# Nanobody side chains against a hemerythrin-like protein

Target, a hemerythrin-like domain-containing protein from Candidatus Moranbacteria: MIIPWKDEYSLGIASIDTQHKKLIGTINTLGDTLLTGSKKSDIDTAIAQMETYMKEHFFFEEEYFKTLQYDGTAEHITEHQVFLDKTKDFRTRALDEEDAMLSIEILGYLEEWFLHHVLVVDRQYVSDFQAHGIN

Starting nanobody: QVQLVESGGGLVQAGGSLRLSCAASGFTVSLSSFYWYRQAPGKEREWVAAILLLGGRTEYADSVKGRFTISRDNAKNTVYLQMNSLKPEDTAVYYCYVMRRGDYWGQGTQVTVSA

Modelled complex:
Amino acid sequence: MIIPWKDEYSLGIASIDTQHKKLIGTINTLGDTLLTGSKKSDIDTAIAQMETYMKEHFFFEEEYFKTLQYDGTAEHITEHQVFLDKTKDFRTRALDEEDAMLSIEILGYLEEWFLHHVLVVDRQYVSDFQAHGIN
Amino acid sequence: QVQLVESGGGLVQAGGSLRLSCAASGFTVSLSSFYWYRQAPGKEREWVAAILLLGGRTEYADSVKGRFTISRDNAKNTVYLQMNSLKPEDTAVYYCYVMRRGDYWGQGTQVTVSA
Repeated sequence: MIIPWKDEYSLGIASIDTQHKKLIGTINTLGDTLLTGSKKSDIDTAIAQMETYMKEHFFFEEEYFKTLQYDGTAEHITEHQVFLDKTKDFRTRALDEEDAMLSIEILGYLEEWFLHHVLVVDRQYVSDFQAHGIN
Repeated sequence: QVQLVESGGGLVQAGGSLRLSCAASGFTVSLSSFYWYRQAPGKEREWVAAILLLGGRTEYADSVKGRFTISRDNAKNTVYLQMNSLKPEDTAVYYCYVMRRGDYWGQGTQVTVSA
């Protein structure tokens, strides 16, 4: 297990907290895959599954940003795009059987990204969401 | 302004030890994964060690396993690489690296291991 859920990660918005728990789940599944010496195809599949949940989470947030005209929208969407570009790079490199250190890069990136995303980036919109009745 | 400053390199005889330091500023080391890389003359930069964010999990290149230890000291905002049983093949410039929404490298510190 790479990232245990902690109550401190809760934003107090049930739909977002549920999605963040799912994202933690996909990161932990990928971490277990990497730590057990799994095949490159298993690593690629785990990255793809994580990407799917991330895109769903990003779409959910971005639809609310549009509805609320959230001031931080542009910066937040940029954070989402940078992440998706990075995971696309990881997937391309995961198909190269000679990149033995890629797994460690992926884990370090995902841990740091998730904690920064939850503790800093997503927290910035919480008061705006709650003011509009999004719980 | 993320900054990484390595120190502790030098000349050492084979079988000896060195401890490298990577002092960080502009962020808290307890919230980042850190990596040591090295580059020997005429070679590509290669990964050496990592200390991951959660649980203090450490990973090493096969060439240094059992000889090198990465650690972090949150109070000093510093990451270390303890290098034991050094070999001439460990001669390189050593860089610390962090991947915080960008690639941040230190300036490097030279390690030279004489036969």

The site is mostly helical. The target's Met101, Ile104, Leu107 and Leu115 offer nonpolar surface beside the acidic Glu111 and Glu112, with Ile3 on a nearby loop. Numbering is sequential along each chain, and mutations are always in the nanobody.

All structures, and all verdicts on whether binding rises, falls or holds, come from computation rather than experiment. Each mutant is built on the current lead and compared with it.

## CDR3 beside the acidic patch

Mutant 1. Binder Arg100 only grazes target Glu112. What does p.Arg100Tyr do?

Result: It is predicted to be beneficial and becomes the current lead. Tyr100 also just brushes Glu112, while binder Leu54 gains packing and a backbone hydrogen bond with target Glu111. The benefit may therefore be indirect.

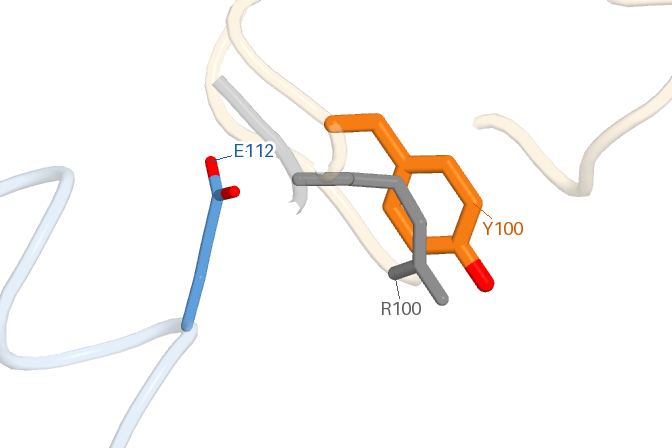
The p.Arg100Tyr mutation near target Glu112, with the old side chain gray, the new one orange and target residues blue. Here and below, any dashes link polar atoms that lie close in one sampled model; the text follows the consensus of the predictions, so the two can differ.

## CDR2 and its neighbors on the helix

Mutant 2. Binder Ser32 and Ser33 hydrogen-bond to target Glu112, while Leu53 and Leu54 both grip target Glu111 and Leu115. How does p.Ser32Asp + p.Ser33Pro + p.Leu53Phe + p.Leu54Arg fare?

Result: It is predicted to be strongly deleterious, with no reliable pose. Aspartate may repel Glu112, and proline lacks a backbone NH, but no single mutation can be blamed.

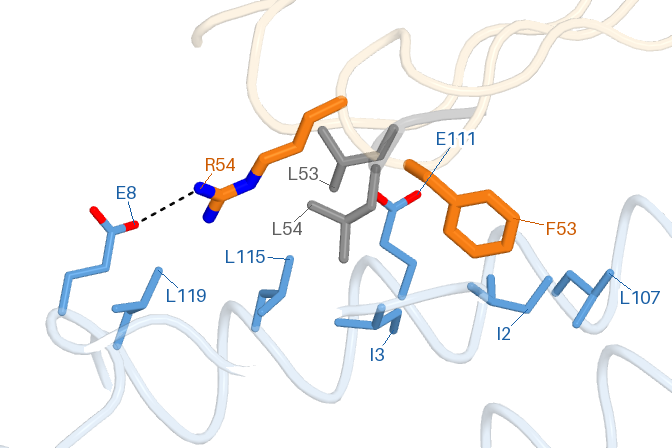
The p.Leu53Phe and p.Leu54Arg mutations, with target Ile3, Glu111 and Leu115.

Mutant 3. Binder Leu53 lies against target Glu111, Glu112 and Leu115, and Tyr100 skims Glu112. What follows from p.Leu53Tyr + p.Tyr100Ile?

Result: The pair is expected to hurt, and its placement is uncertain. A ring may fit position 53 poorly, though the loss of Tyr100 could also matter.

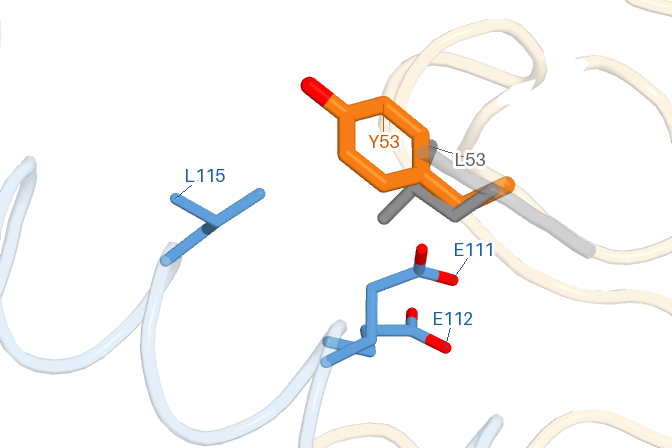
The p.Leu53Tyr mutation, with target Glu111, Glu112 and Leu115.

Mutant 4. Flanking binder Leu53, Leu52 touches target Leu107, and Arg57 touches target Leu35. What about p.Leu52Pro + p.Leu53Val + p.Arg57Leu?

Result: The modelled interaction gets much weaker, with no dependable arrangement. Proline and branched valine may distort the backbone that bonds to target Glu111.

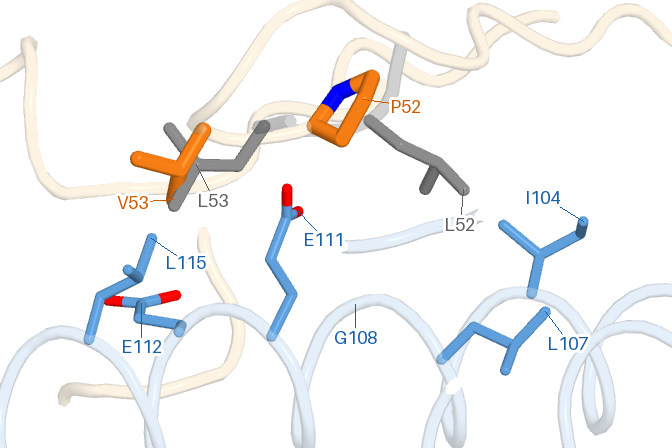
The p.Leu53Val and p.Leu52Pro mutations, with target Leu107, Glu111 and Leu115.

Mutant 5. Binder Leu52 covers target Leu107, and Leu54 meets target Ile3, Glu111 and Leu115. How does p.Leu52Arg + p.Leu54Lys compare?

Result: It is predicted to be very harmful, and docking is unresolved. Despite the nearby glutamate, these largely nonpolar spots probably accommodate charges badly.

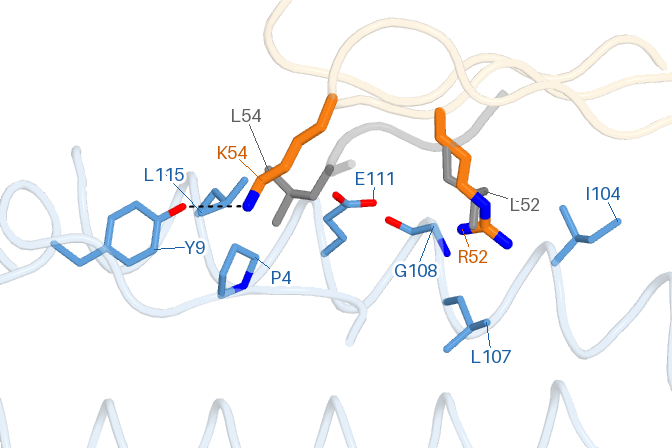
The p.Leu54Lys and p.Leu52Arg mutations, with target Leu107, Glu111 and Leu115.

## Contacts across the three loops

Mutant 6. Binder Arg101 forms a salt bridge with target Glu79 and a hydrogen bond with target His116. Leu52, Leu54 and Tyr100 sit as before. What does p.Leu52Gly + p.Leu54Phe + p.Tyr100Arg + p.Arg101Tyr do?

Result: It is expected to hurt badly, and no trustworthy pose emerges. Leucine packing and the salt bridge are given up together, so the cause is unclear.

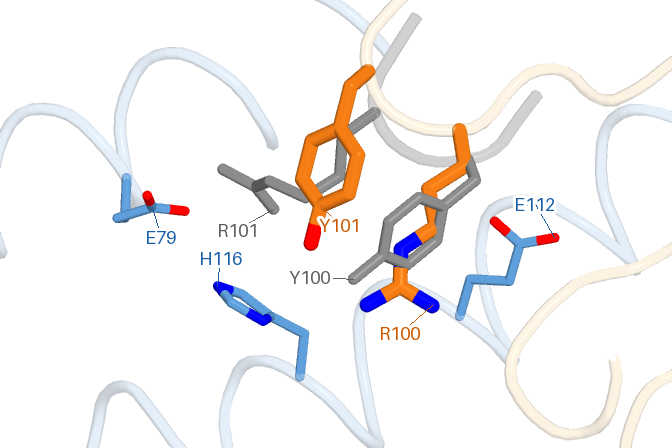
The p.Arg101Tyr and p.Tyr100Arg mutations laid onto the earlier pose, with target Glu79, Glu112 and His116.

Mutant 7. Binder Ser32, Ser33 and Tyr100 border target Glu112, and Arg101 holds target Glu79 and His116. How does p.Ser32His + p.Ser33Trp + p.Tyr100Phe + p.Arg101Pro fare?

Result: A large deleterious effect is predicted, without a settled complex. Tryptophan may crowd the helix, and proline cannot reproduce arginine's polar contacts.

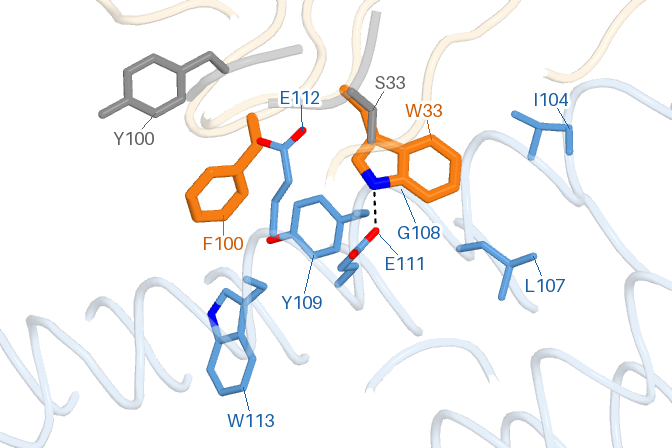
The p.Ser33Trp and p.Tyr100Phe mutations, with target Gly108, Tyr109 and Glu112.

Mutant 8. Binder Leu52 rests on target Leu107, and Leu54 on target Ile3, Glu111 and Leu115. What happens with p.Leu52Gly + p.Leu54Phe alone?

Result: The pair is predicted to be neutral, and the current lead stays. The pose changes, however: Gly52 grazes target Phe59 and Glu63, and Phe54 has no steady partner. A similar outcome thus need not mean that the original interface tolerates the pair.

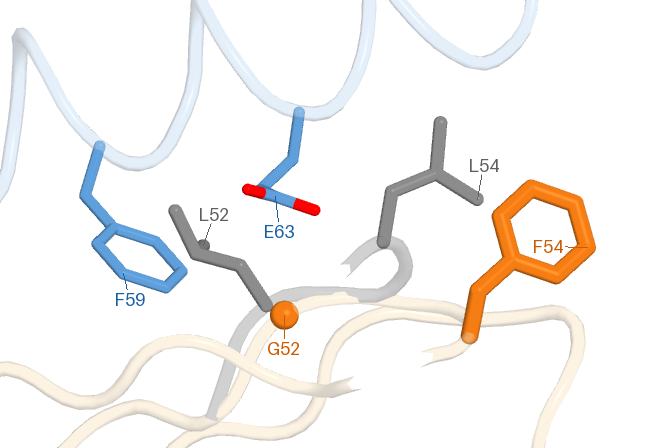
The p.Leu52Gly and p.Leu54Phe mutations, with the old binder laid onto the new pose near target Phe59 and Glu63.

Mutant 9. Binder Tyr35 covers target Met101 and Ile104, Arg57 meets target Leu35, and Arg101 reaches target Glu79 and His116. What about p.Tyr35Asp + p.Arg57Gly + p.Arg101Asn?

Result: The modelled interaction weakens sharply, leaving the pose in doubt. All three side chains shrink, and aspartate plausibly suits the nonpolar patch poorly.

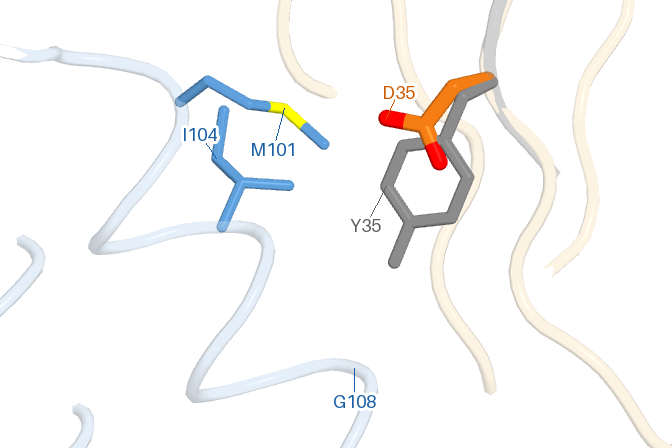
The p.Tyr35Asp mutation laid onto the earlier pose, with target Met101, Ile104 and Gly108.

## CDR2 from the helix to the target's N-terminus

Mutant 10. Binder Leu53 nestles among target Glu111, Glu112 and Leu115, and Arg57 leans on target Leu35. What does p.Leu53Phe + p.Arg57Gly do?

Result: It is predicted to be highly harmful, with no convincing placement. A ring at 53 is again suspect, although glycine also removes the side chain at 57.

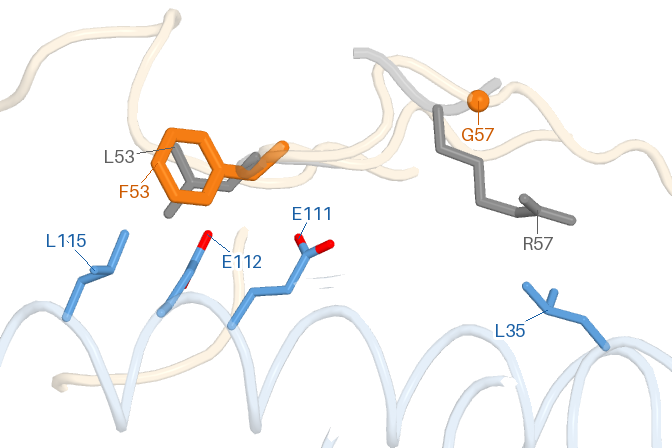
The p.Leu53Phe and p.Arg57Gly mutations, with target Leu35, Glu111, Glu112 and Leu115.

Mutant 11. Binder Leu54 touches target Ile3, Glu111 and Leu115, while Gly55 has no lasting contact. How does p.Leu54Phe + p.Gly55Lys fare?

Result: It is expected to help and becomes the current lead. Phe54 keeps those contacts and adds target Pro4, and Lys55 hydrogen-bonds to the backbone of target Met1. Binder Tyr100 now also lies against target Tyr109 and Trp113. Broader coverage probably explains the gain.

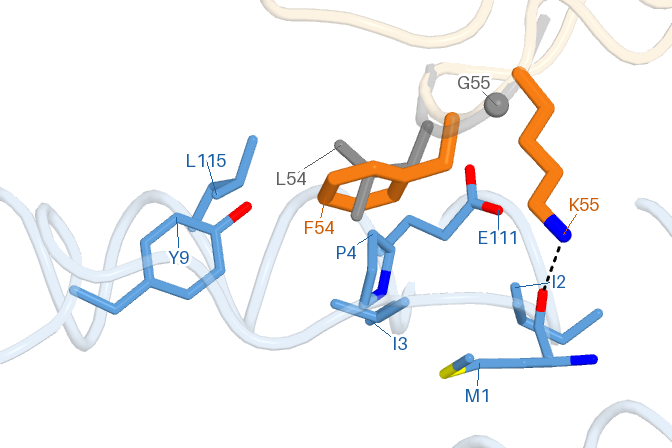
The p.Leu54Phe and p.Gly55Lys mutations, with target Met1, Ile3, Pro4 and Leu115.

Mutant 12. Binder Lys55 bonds to target Met1, Glu59 touches target Ile104, and Tyr97 has no steady partner. What follows from p.Lys55Trp + p.Glu59Phe + p.Tyr97Trp?

Result: The modelled interaction gets stronger, making this the current lead. On the target, Trp55 lies against Met1, Phe59 spans Leu34 and Ile104, and Trp97 reaches Glu105. Binder Leu52 adds target Gly108. The rings likely bury more surface, though their individual shares are unknown.

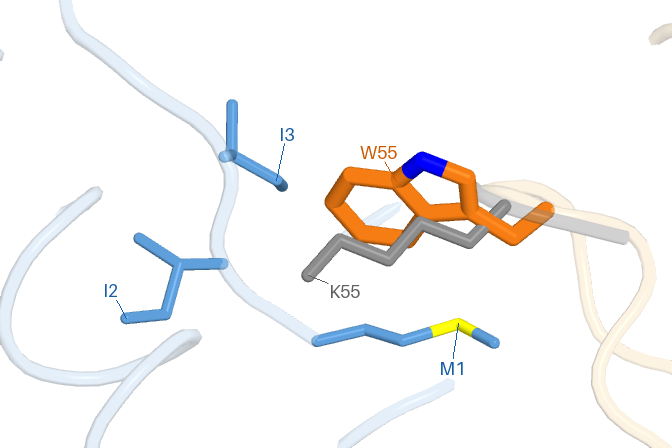
The p.Lys55Trp mutation, with target Met1, Ile2 and Ile3.

## The CDR1 and CDR3 side of the site

Mutant 13. Binder Ser33 now lightly touches target Gly108, Glu111 and Glu112, and Arg57 rests on target Met1. What about p.Ser33Met + p.Arg57Lys?

Result: It is expected to hurt severely, with no reliable docking. Since lysine preserves the charge, crowding by methionine seems the likelier cause.

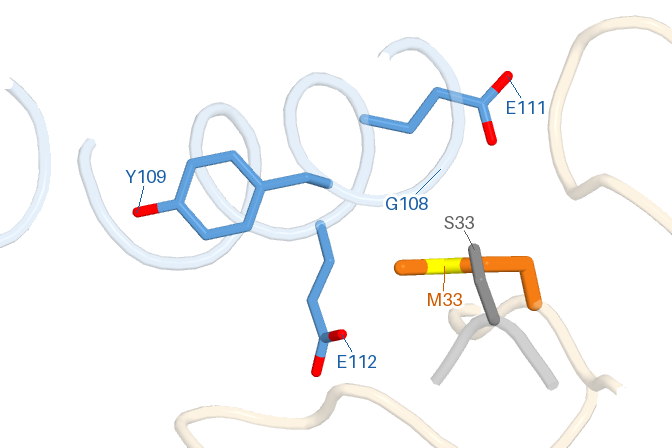
The p.Ser33Met mutation, with target Gly108, Glu111 and Glu112.

Mutant 14. Binder Met99 contacts target Lys86, Glu105 and Tyr109, while Tyr100 contacts target Tyr109, Glu112, Trp113 and His116. What does p.Met99Tyr + p.Tyr100Thr do?

Result: It is predicted to be harmless but no better, so it is not kept. Tyr99 retains only Tyr109, and Thr100 grazes Glu112. Binder Tyr35 gains target Glu105, while Leu52 loses target Gly108. The contacts do not explain why so much lost packing costs so little.

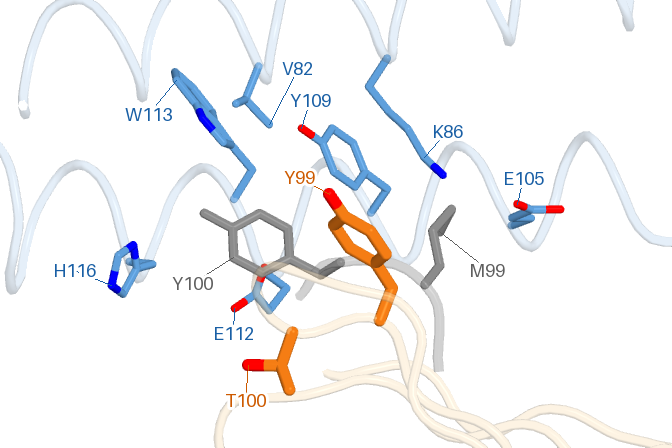
The p.Met99Tyr and p.Tyr100Thr mutations, with target Lys86, Tyr109, Glu112 and Trp113.

Mutant 15. Binder Leu31 skims target Glu112, Gly56 has no stable contact, Arg57 meets target Met1, and Arg101 now only brushes target His116. How does p.Leu31Arg + p.Gly56Ser + p.Arg57Gln + p.Arg101Tyr compare?

Result: It is predicted to be helpful and becomes the current lead. Arg31 lies along target Leu115 and His116 and makes a backbone hydrogen bond with the latter, to which Tyr101 also bonds. Ser56 stays free, Gln57 grazes Met1, and binder Ser32 loses its bond to Glu112. Engaging His116 may outweigh that loss.

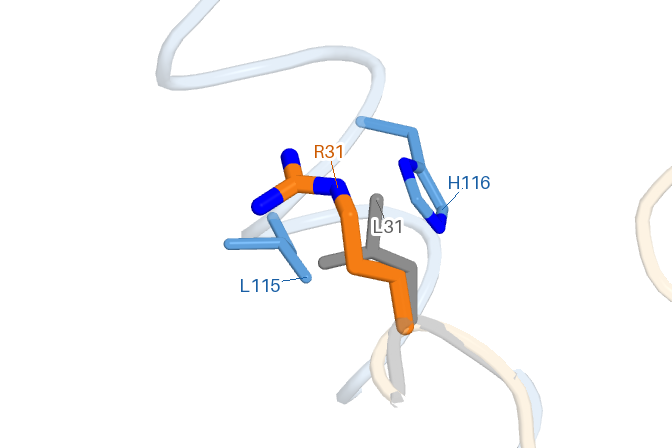
The p.Leu31Arg mutation, with target Leu115 and His116.

Mutant 16. Binder Arg31 holds target Leu115 and His116, Leu53 sits among target Glu111, Glu112 and Leu115, and Tyr100 spans target Tyr109, Glu112, Trp113 and His116. What about p.Arg31Phe + p.Leu53Lys + p.Tyr100Gln?

Result: It is predicted to be strongly deleterious. Phe31 has no steady contact, Lys53 keeps only Leu115 and the backbone bond to Glu111, and Gln100 makes just a backbone bond with Glu112. Other contacts shift, and binder Tyr37 loses its hydrogen bond to target Glu105. Thinner packing around His116 and Glu112 probably contributes.

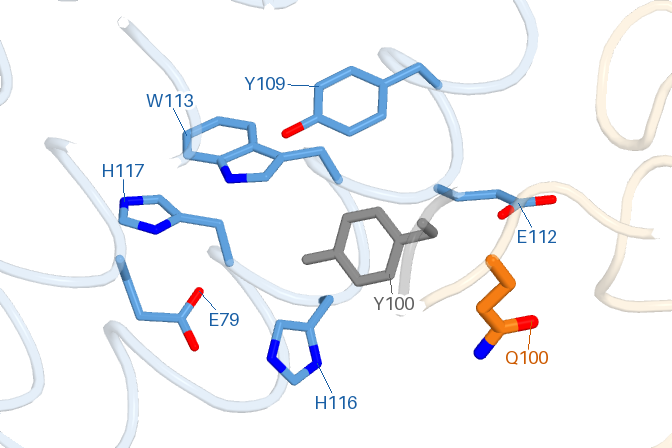
The p.Tyr100Gln mutation, with target Tyr109, Glu112, Trp113 and His116.

## What this target wants from a binder

The best design is mutant 15, which also carries the changes from mutants 1, 11 and 12. Its modelled interaction is far stronger than the starting nanobody's, and its interface is confidently predicted.

Final nanobody: QVQLVESGGGLVQAGGSLRLSCAASGFTVSRSSFYWYRQAPGKEREWVAAILLFWSQTFYADSVKGRFTISRDNAKNTVYLQMNSLKPEDTAVYYCWVMYYGDYWGQGTQVTVSA

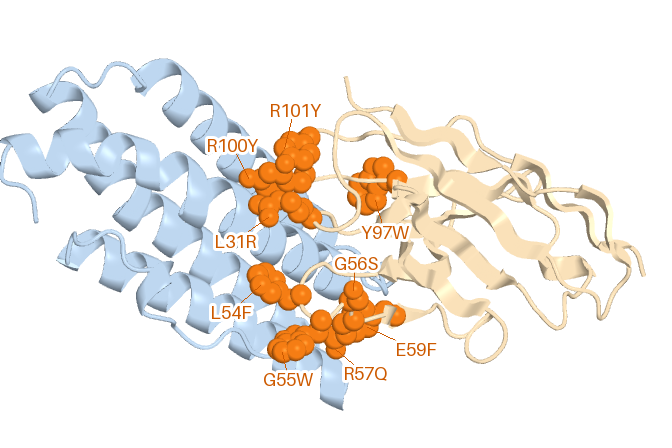
The final complex, with the target pale blue, the binder pale orange and side chains that differ from the start as orange spheres.

The predictions favor a CDR2 core of Leu52, Leu53 and Phe54, covering the target from Ile104 to Leu115, with backbone hydrogen bonds to Glu111. They favor aromatic rings around it: binder Trp55 at the target's N-terminus, Tyr35, Trp47 and Phe59 on its nonpolar patch, and Trp97 by its Glu105. Binder Arg31 and Tyr101 supply hydrogen bonds to target His116, and Asp103 pairs with target Lys86. Tyrosine is favored over arginine at binder position 100, although threonine is tolerated alongside Tyr99.

The predictions argue against replacing binder Leu53 or the small Ser33, and against charges at 35, 52 or 54. These warnings all come from combined mutations, so each remains an inference.